# Reading an antibody interface on a Moritella OmpR/PhoB-type domain

The starting design is an antibody Fv that sits against a largely loop-built surface of its target, an OmpR/PhoB-type domain-containing protein from Moritella. Every structure and every verdict on binding here comes from computation, and none has been measured.

Target sequence: MQLGNDTLERKSLLEEFVVEIDGKIISSKTKVVLDAETGLMLTIISRPQRNIINVLYNNAGIIFSKKDIKEIGWPGRVVSNSSVVVAISEIRSVIGNNRIITISGEGYLFNSLL

Starting design: VH: QVQLQESGPGLVKPSETLSLTCTVSGFSLSDYAVHWVRQAPGKGLEWLGEIGTNGKTEYNTPFTSRLTISVDTSKNQFSLKLSSVTAADTAVYYCAREQDLYLDHWGQGTLVTVSS VL: EIVLTQSPDFQSVTPKEKVTITCRASQSVIKNLHWYQQKPDQSPKLLIKHASTLQSGIPSRFSGSGSGTDFTLTINSLEAEDAATYYCQQSDPEYSTFGQGTKLEIK

Here is the predicted structure of the unmutated complex.
Amino acid sequence: MQLGNDTLERKSLLEEFVVEIDGKIISSKTKVVLDAETGLMLTIISRPQRNIINVLYNNAGIIFSKKDIKEIGWPGRVVSNSSVVVAISEIRSVIGNNRIITISGEGYLFNSLL
Amino acid sequence: QVQLQESGPGLVKPSETLSLTCTVSGFSLSDYAVHWVRQAPGKGLEWLGEIGTNGKTEYNTPFTSRLTISVDTSKNQFSLKLSSVTAADTAVYYCAREQDLYLDHWGQGTLVTVSS
Amino acid sequence: EIVLTQSPDFQSVTPKEKVTITCRASQSVIKNLHWYQQKPDQSPKLLIKHASTLQSGIPSRFSGSGSGTDFTLTINSLEAEDAATYYCQQSDPEYSTFGQGTKLEIK
Repeated sequence: MQLGNDTLERKSLLEEFVVEIDGKIISSKTKVVLDAETGLMLTIISRPQRNIINVLYNNAGIIFSKKDIKEIGWPGRVVSNSSVVVAISEIRSVIGNNRIITISGEGYLFNSLL
Repeated sequence: QVQLQESGPGLVKPSETLSLTCTVSGFSLSDYAVHWVRQAPGKGLEWLGEIGTNGKTEYNTPFTSRLTISVDTSKNQFSLKLSSVTAADTAVYYCAREQDLYLDHWGQGTLVTVSS
Repeated sequence: EIVLTQSPDFQSVTPKEKVTITCRASQSVIKNLHWYQQKPDQSPKLLIKHASTLQSGIPSRFSGSGSGTDFTLTINSLEAEDAATYYCQQSDPEYSTFGQGTKLEIK
């Protein structure tokens, strides 16, 4: 997958981000996922998981292949397809199964229409 | 068939720069991230830093001012330079390849002694 | 920085016994925790990846478990050649740390 023709600044891959999904705050600056209303820690996620969430969220409805996910989560590294599947499963446990949709044989997308 | 081999001088004087090279075979440095790890005599493993396939380096915090890791993909080599060494930098230095976030292949290690 | 603390630092062991080594992380590393074996005068060797997956070529008497902050390496019938130092390693794509090591010696 190519995130657009402007490789210098992809809108979904900006240096810093904060996103809120269903009352959960996810930030590029910390592993901690916070409850937006109480400020309490809900769980933790890894940097690959945060980056994947951010890109998919900001490109809702666009299908990202496992290869695309690898480039988003682990730039400059080699990871297995099983690492992608595990990361998606962990992301689902944080933001919900209905937010990350598997498109069989193609990849994953963020569902913004709940 | 994947191999990594460290090379460089075994003796370095205090205040000088320690320079090591890791030569790799059986894979391309354009395809794998690589690491430097050291082990002082009788001590545990200490991660020094890494360089990704995109040329981005990360260094362990105590070494950020003294450590440089670089890569020459055309020679299948990557290097470590550690400036202003002291006796505390005496160690066996290992290079290692990263696969799926773990270090699956290691060099044999090279002892570097810092002594006047 | 994520600190990994292993326990015990040292253990004198008898062949055929079950041996358990723990690694505790100061913050959750989820399953990004790996185990290495280092015999005297040798390079470290990967044993267990991603907490519980056995590396190819490693005897089945080795196993790993855990997630989050608490991880365990088990040797389920120690053999004499298992005398070595064992290290856990957490892997963040942009930063890594090792535990201080656990040395196993034969009684």

Binder residues carry HC or LC, for heavy or light chain, and residues without either label belong to the target. Numbering runs sequentially along each chain and follows no antibody scheme.

The heavy chain holds the target stretch from Trp74 to Ser83. HC Glu50 and HC Glu98 form salt bridges with Arg77, HC Thr53 and HC Asn54 meet Gly76, and HC Asp100 lies along Val78 to Ser80. On the light-chain side, LC Asp92 pairs with Lys31, LC Pro93 rests on Pro48, and LC Glu94 pairs with Arg47. Each design below is made from the current lead and compared with it.

## Around target Arg77 and Val78

The first design, LC p.Ser91Asp in CDR-L3, is predicted to strengthen binding. The serine has no lasting contact with the target, whereas the aspartate forms a salt bridge with Arg77. Nearby, HC Glu98 now packs against that arginine, and HC Leu101 leaves Val79. Extra negative charge beside a positive side chain plausibly explains the gain. This design becomes the current lead.

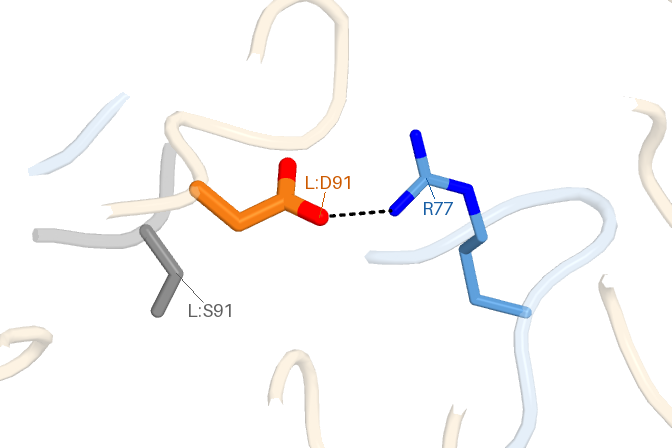
LC p.Ser91Asp beside target Arg77, with the old side chain in gray, the new one in orange and target residues in blue. Only one of the repeated predictions is pictured each time, with dashes for its possible hydrogen bonds; the text counts only contacts that most of the models share.

In CDR-H1, HC p.Tyr32Gly is also predicted to strengthen binding, and it is carried forward. The tyrosine only grazes Val78, and the glycine does the same. Removing an aromatic ring frees space and allows more backbone conformations, but the contacts do not explain the improvement.

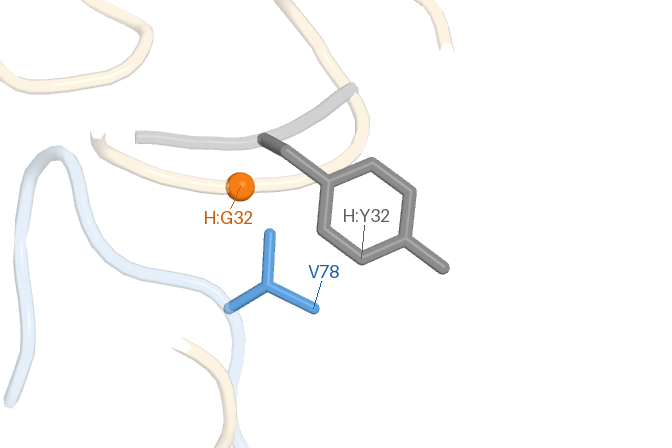
HC p.Tyr32Gly, shown with target Val78.

Stronger binding is predicted for LC p.Glu94Trp in CDR-L3. The glutamate lies against Arg47 and forms a salt bridge with it, while the tryptophan packs against Trp74, Pro75 and Arg77. A broad indole ring suits such neighbors, which offer an aromatic surface, a nonpolar ring and a flat charged group.

The heavy chain gains packing too, with HC Ala33 and HC Glu50 on Arg77 and HC Gln99 on Val78. Meanwhile, Arg77 loses its salt bridge to LC Asp91 and its hydrogen bond to the backbone of LC Pro93. The added packing appears to outweigh these polar losses, and LC Trp94 joins the current lead.

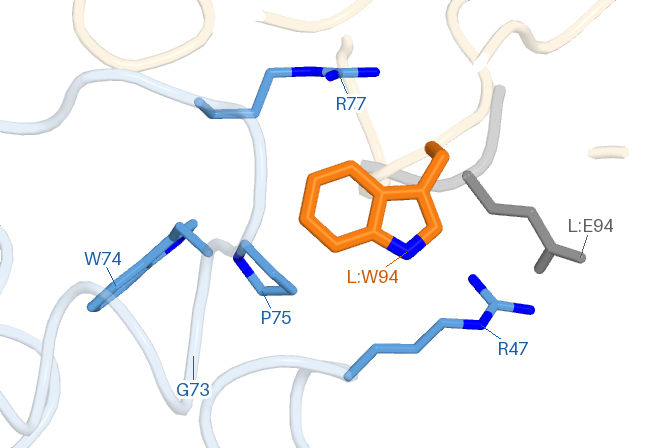
LC p.Glu94Trp among target Arg47, Gly73, Trp74, Pro75 and Arg77.

## The CDR3 loops of both chains

LC p.Asp92Tyr is predicted to weaken binding and is not kept. In the current lead, this aspartate forms salt bridges with both Lys31 and Arg47. The tyrosine merely brushes those residues, along with Ile45 and Ser46. A neutral ring that finds no close fit seems a poor exchange for a carboxylate between positive charges.

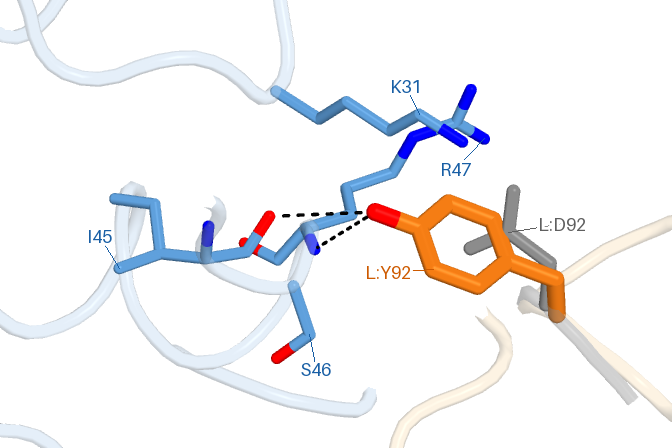
LC p.Asp92Tyr with target Lys31, Ile45, Ser46 and Arg47.

In CDR-H3, HC p.Asp100Tyr is predicted to weaken binding greatly. The aspartate makes a backbone-to-backbone hydrogen bond with Val78, packs against Val79 and Ser80, and hydrogen-bonds to the Ser80 backbone and to the Ser80 and Ser83 side chains. Tyrosine keeps the Val78 bond and lies against Val78 through Ser80, but forfeits the bonds to the serines. The binder also shifts on the target, and LC Ile30 loses its packing on Ser46. A bulky ring probably cannot fit the polar site that the small carboxylate occupies, and the aspartate stays.

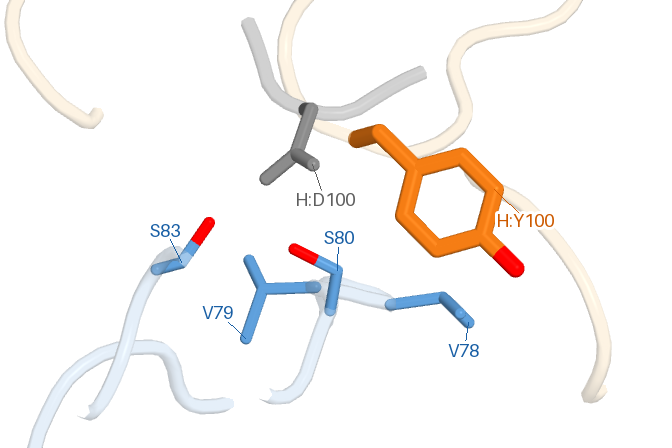
HC p.Asp100Tyr alongside target Val78, Val79, Ser80 and Ser83.

Predicted binding weakens with LC p.Pro93Thr, so the current lead stands. Proline rests on Pro48, whereas threonine meets Trp74 and hydrogen-bonds to Arg77 through its backbone. The LC Asp91 salt bridge returns, HC Leu101 reaches Arg77, and the LC Ser28 backbone bonds to Lys31. Against this, LC Asp92 loses its bridge to Lys31, and HC Ala33 and HC Gln99 lose their packing. The proline ring may hold CDR-L3 in a shape worth more than the new contacts.

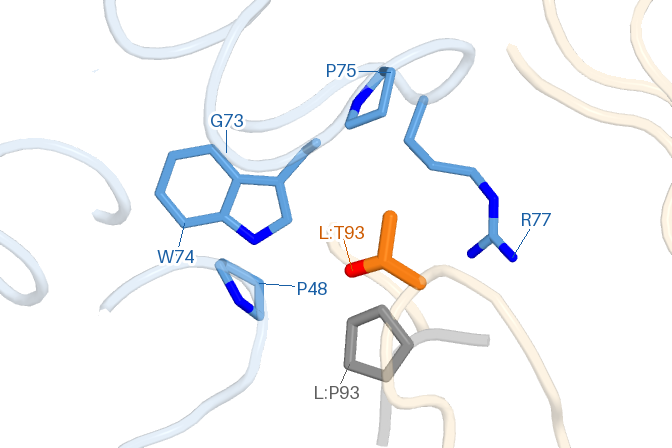
LC p.Pro93Thr with target Pro48, Trp74 and Arg77 among the surrounding residues.

## CDR-H2 at target Gly76

HC p.Thr53Ser removes just a methyl group, yet is predicted to weaken binding. Both residues pack against Gly76 and make the same hydrogen bonds to its backbone. The differences lie elsewhere: HC Glu50 loses its packing on Arg77, LC Asp92 loses its bridge to Arg47, LC Ile30 trades Ser46 for Glu90, and LC Trp94 gains Arg47. The branched threonine may steady the loop in a way that is felt across the interface. It is retained.

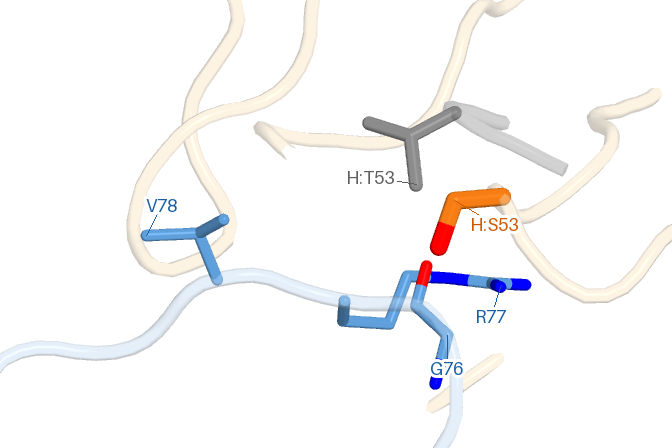
HC p.Thr53Ser next to target Gly76, Arg77 and Val78.

Next door, HC p.Asn54Gln likewise gives weaker predicted binding and is set aside. Either amide residue lies against Gly76, so the contacts leave the result unexplained. One possibility is that the longer glutamine has more freedom to lose on binding and gains nothing in return.

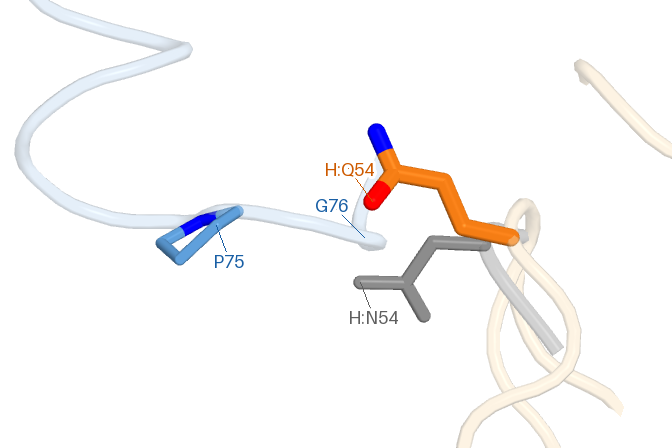
HC p.Asn54Gln near target Pro75 and Gly76.

## The CDR3 loops at target Ser80 and Pro48

The design with HC p.Asp100Glu is predicted to bind more weakly than the current lead and is dropped. Glutamate reproduces the aspartate's contacts, including the backbone bond with Val78 and the hydrogen bonds to Ser80 and Ser83. Contacts alone therefore give no reason for the loss, though fitting an extra methylene into the same space may strain the geometry. Taken with the tyrosine result, this suggests that size matters here even when charge is preserved.

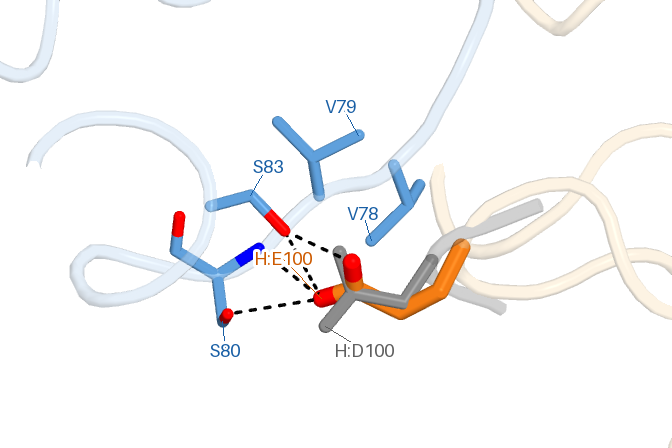
HC p.Asp100Glu with target Val78, Val79, Ser80 and Ser83.

LC p.Pro93Gly, which swaps the most constrained residue for the most flexible, is predicted to weaken binding. The Pro48 contact disappears, the glycine backbone bonds to Arg77, and the binder settles in a different position. LC Asp91 regains its salt bridge and HC Leu101 regains Val79, but HC Ala33 and HC Gln99 lose their packing, and LC Ile30 moves from Ser46 to Glu90. As with threonine, added bonds to Arg77 do not seem to compensate for the ring. The proline stays.

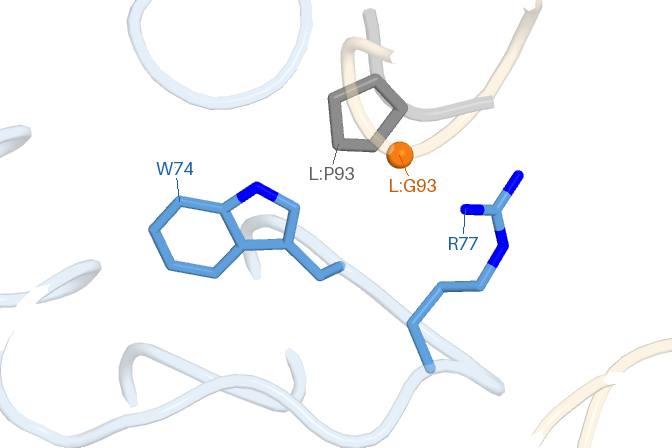
LC p.Pro93Gly near target Trp74 and Arg77, with the old binder laid onto the new pose.

## The CDR1 loops

HC p.Ser30Val leaves predicted binding essentially unchanged. The serine makes only glancing contact with Val78, and the valine has no consistent partner on the target. This position apparently contributes little with either side chain, and the current lead keeps its serine.

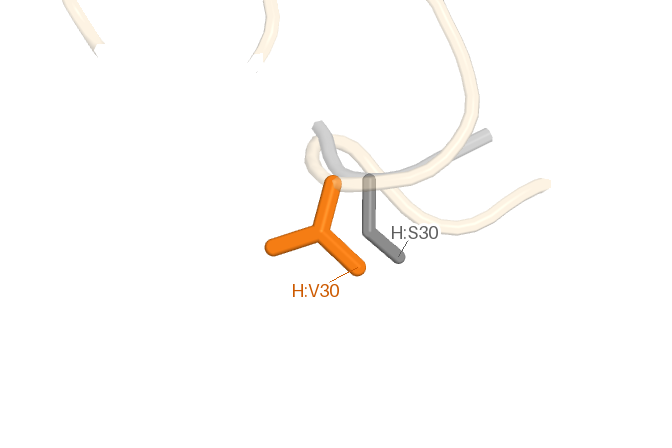
HC p.Ser30Val, with no target residue near enough to be drawn.

On the other chain, LC p.Ile30Phe is predicted to strengthen binding. Isoleucine packs against Ile45 and Ser46, and phenylalanine keeps both while extending to Ile44, in a target strand. The larger ring likely covers more nonpolar surface without sacrificing the existing fit. This design becomes the current lead.

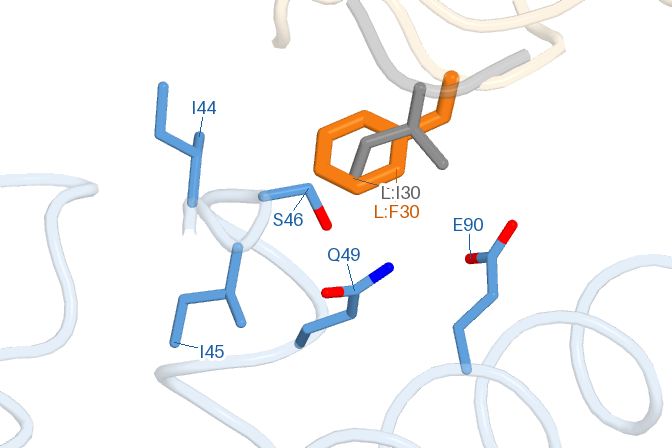
LC p.Ile30Phe with target Ile44, Ile45, Ser46, Gln49 and Glu90.

## Between target Lys31 and Arg47

Weaker binding is predicted for LC p.Asp92Leu, which is not carried forward. Leucine branches much as aspartate does but has no charge. The salt bridges to Lys31 and Arg47 vanish, leaving only a faint touch on Ser46. Similar shape does not appear to be enough here.

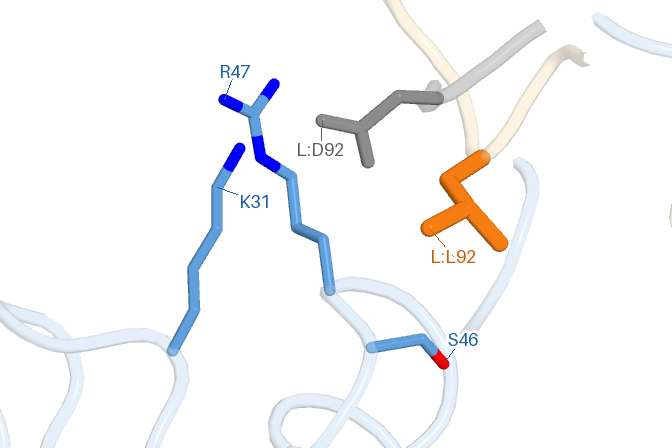
LC p.Asp92Leu beside target Lys31, Ser46 and Arg47.

LC p.Asp92Met, too, is predicted to weaken binding. The flexible methionine does pack against Ser46, and LC Trp94 picks up Arg47, but the salt bridges are again missing. Tyrosine, leucine and methionine differ in shape and all lack negative charge, which makes that loss the likeliest common cause. The aspartate remains.

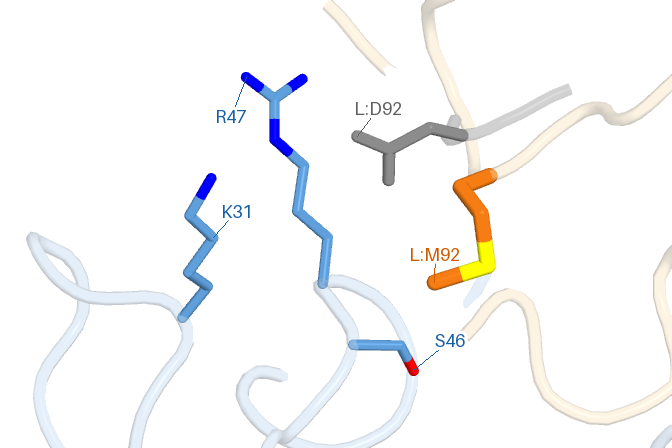
LC p.Asp92Met beside target Lys31, Ser46 and Arg47.

## Around target Trp74 and Pro75

In CDR-H2, HC p.Asn54Tyr is predicted to weaken binding and is not adopted. Asparagine packs against Gly76 alone, while tyrosine also covers Pro75, and LC Phe30 gains contact with Glu90. These additions do not account for a poorer result. Since glutamine also fares worse, the position may favor a short side chain, or a backbone conformation that asparagine adopts readily.

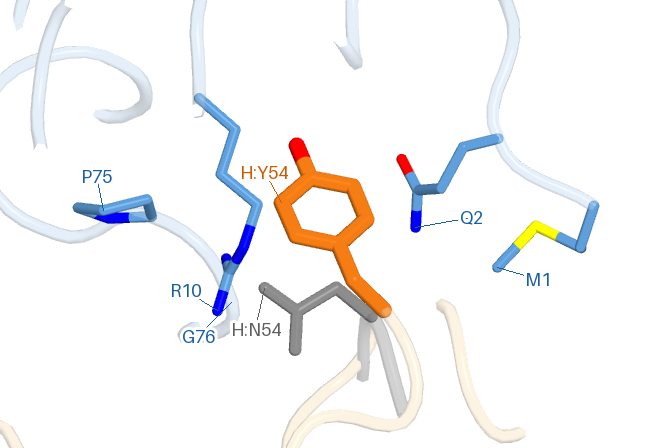
HC p.Asn54Tyr with target Met1, Gln2, Arg10, Pro75 and Gly76.

With LC p.Pro93Ile, predicted binding weakens and the current lead is unchanged. Isoleucine preserves the packing on Pro48, adds Trp74 and bonds to Arg77 through its backbone. HC Leu101 also meets Trp74, while LC Trp94 leaves Pro75 and gains Leu14 and Arg47. Losing Pro48 therefore cannot explain every result at this position. Proline's restraint on the backbone is an inference that fits threonine, glycine and isoleucine alike.

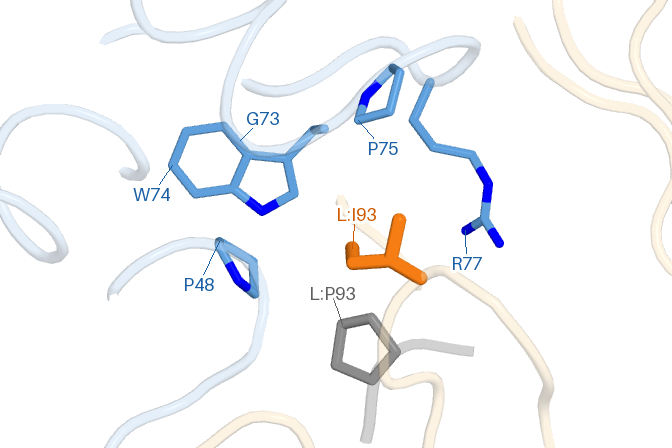
LC p.Pro93Ile among target Pro48, Gly73, Trp74, Pro75 and Arg77.

## The interface as a whole

The best design of the series combines HC p.Tyr32Gly with LC p.Ile30Phe, LC p.Ser91Asp and LC p.Glu94Trp. It is predicted to bind far more strongly than the starting design, and its interface is modelled with confidence.

Final design: VH: QVQLQESGPGLVKPSETLSLTCTVSGFSLSDGAVHWVRQAPGKGLEWLGEIGTNGKTEYNTPFTSRLTISVDTSKNQFSLKLSSVTAADTAVYYCAREQDLYLDHWGQGTLVTVSS VL: EIVLTQSPDFQSVTPKEKVTITCRASQSVFKNLHWYQQKPDQSPKLLIKHASTLQSGIPSRFSGSGSGTDFTLTINSLEAEDAATYYCQQDDPWYSTFGQGTKLEIK

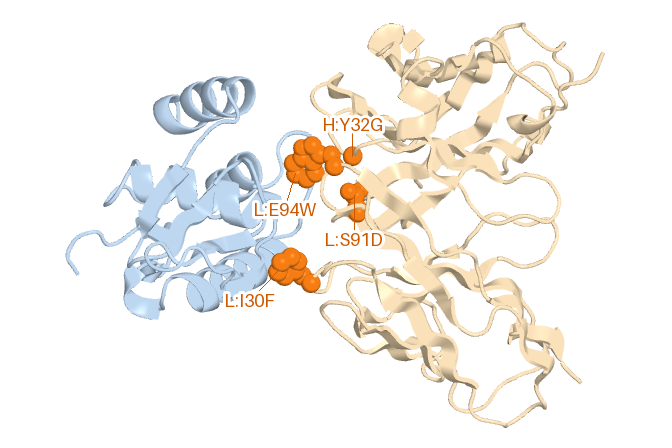
The whole final complex, with the target in pale blue, the binder in pale orange and the side chains that differ from the start as orange spheres.

The predictions favor a binder that meets this target's positive charges with acids: HC Glu50 and HC Glu98 at Arg77, and LC Asp92 between Lys31 and Arg47, with LC Gln27 also hydrogen-bonding to Lys31. Along the target loop they favor compact polar residues, namely HC Thr53 and HC Asn54 at Gly76, and HC Asp100 from Val78 to Ser83.

Aromatic side chains are favored at LC 30, against Ile44 to Ser46, and at LC 94, against Trp74 and Pro75, with a rigid proline at LC 93 on Pro48. LC Asp91 and HC Gly32 are each favored when introduced, although neither makes a steady target contact in the final model.

The predictions argue against neutral replacements for LC Asp92, longer or bulkier residues at HC 54 and HC 100, trimming HC Thr53 to serine, and replacing LC Pro93. The substitution they disfavor most is a tyrosine in place of HC Asp100.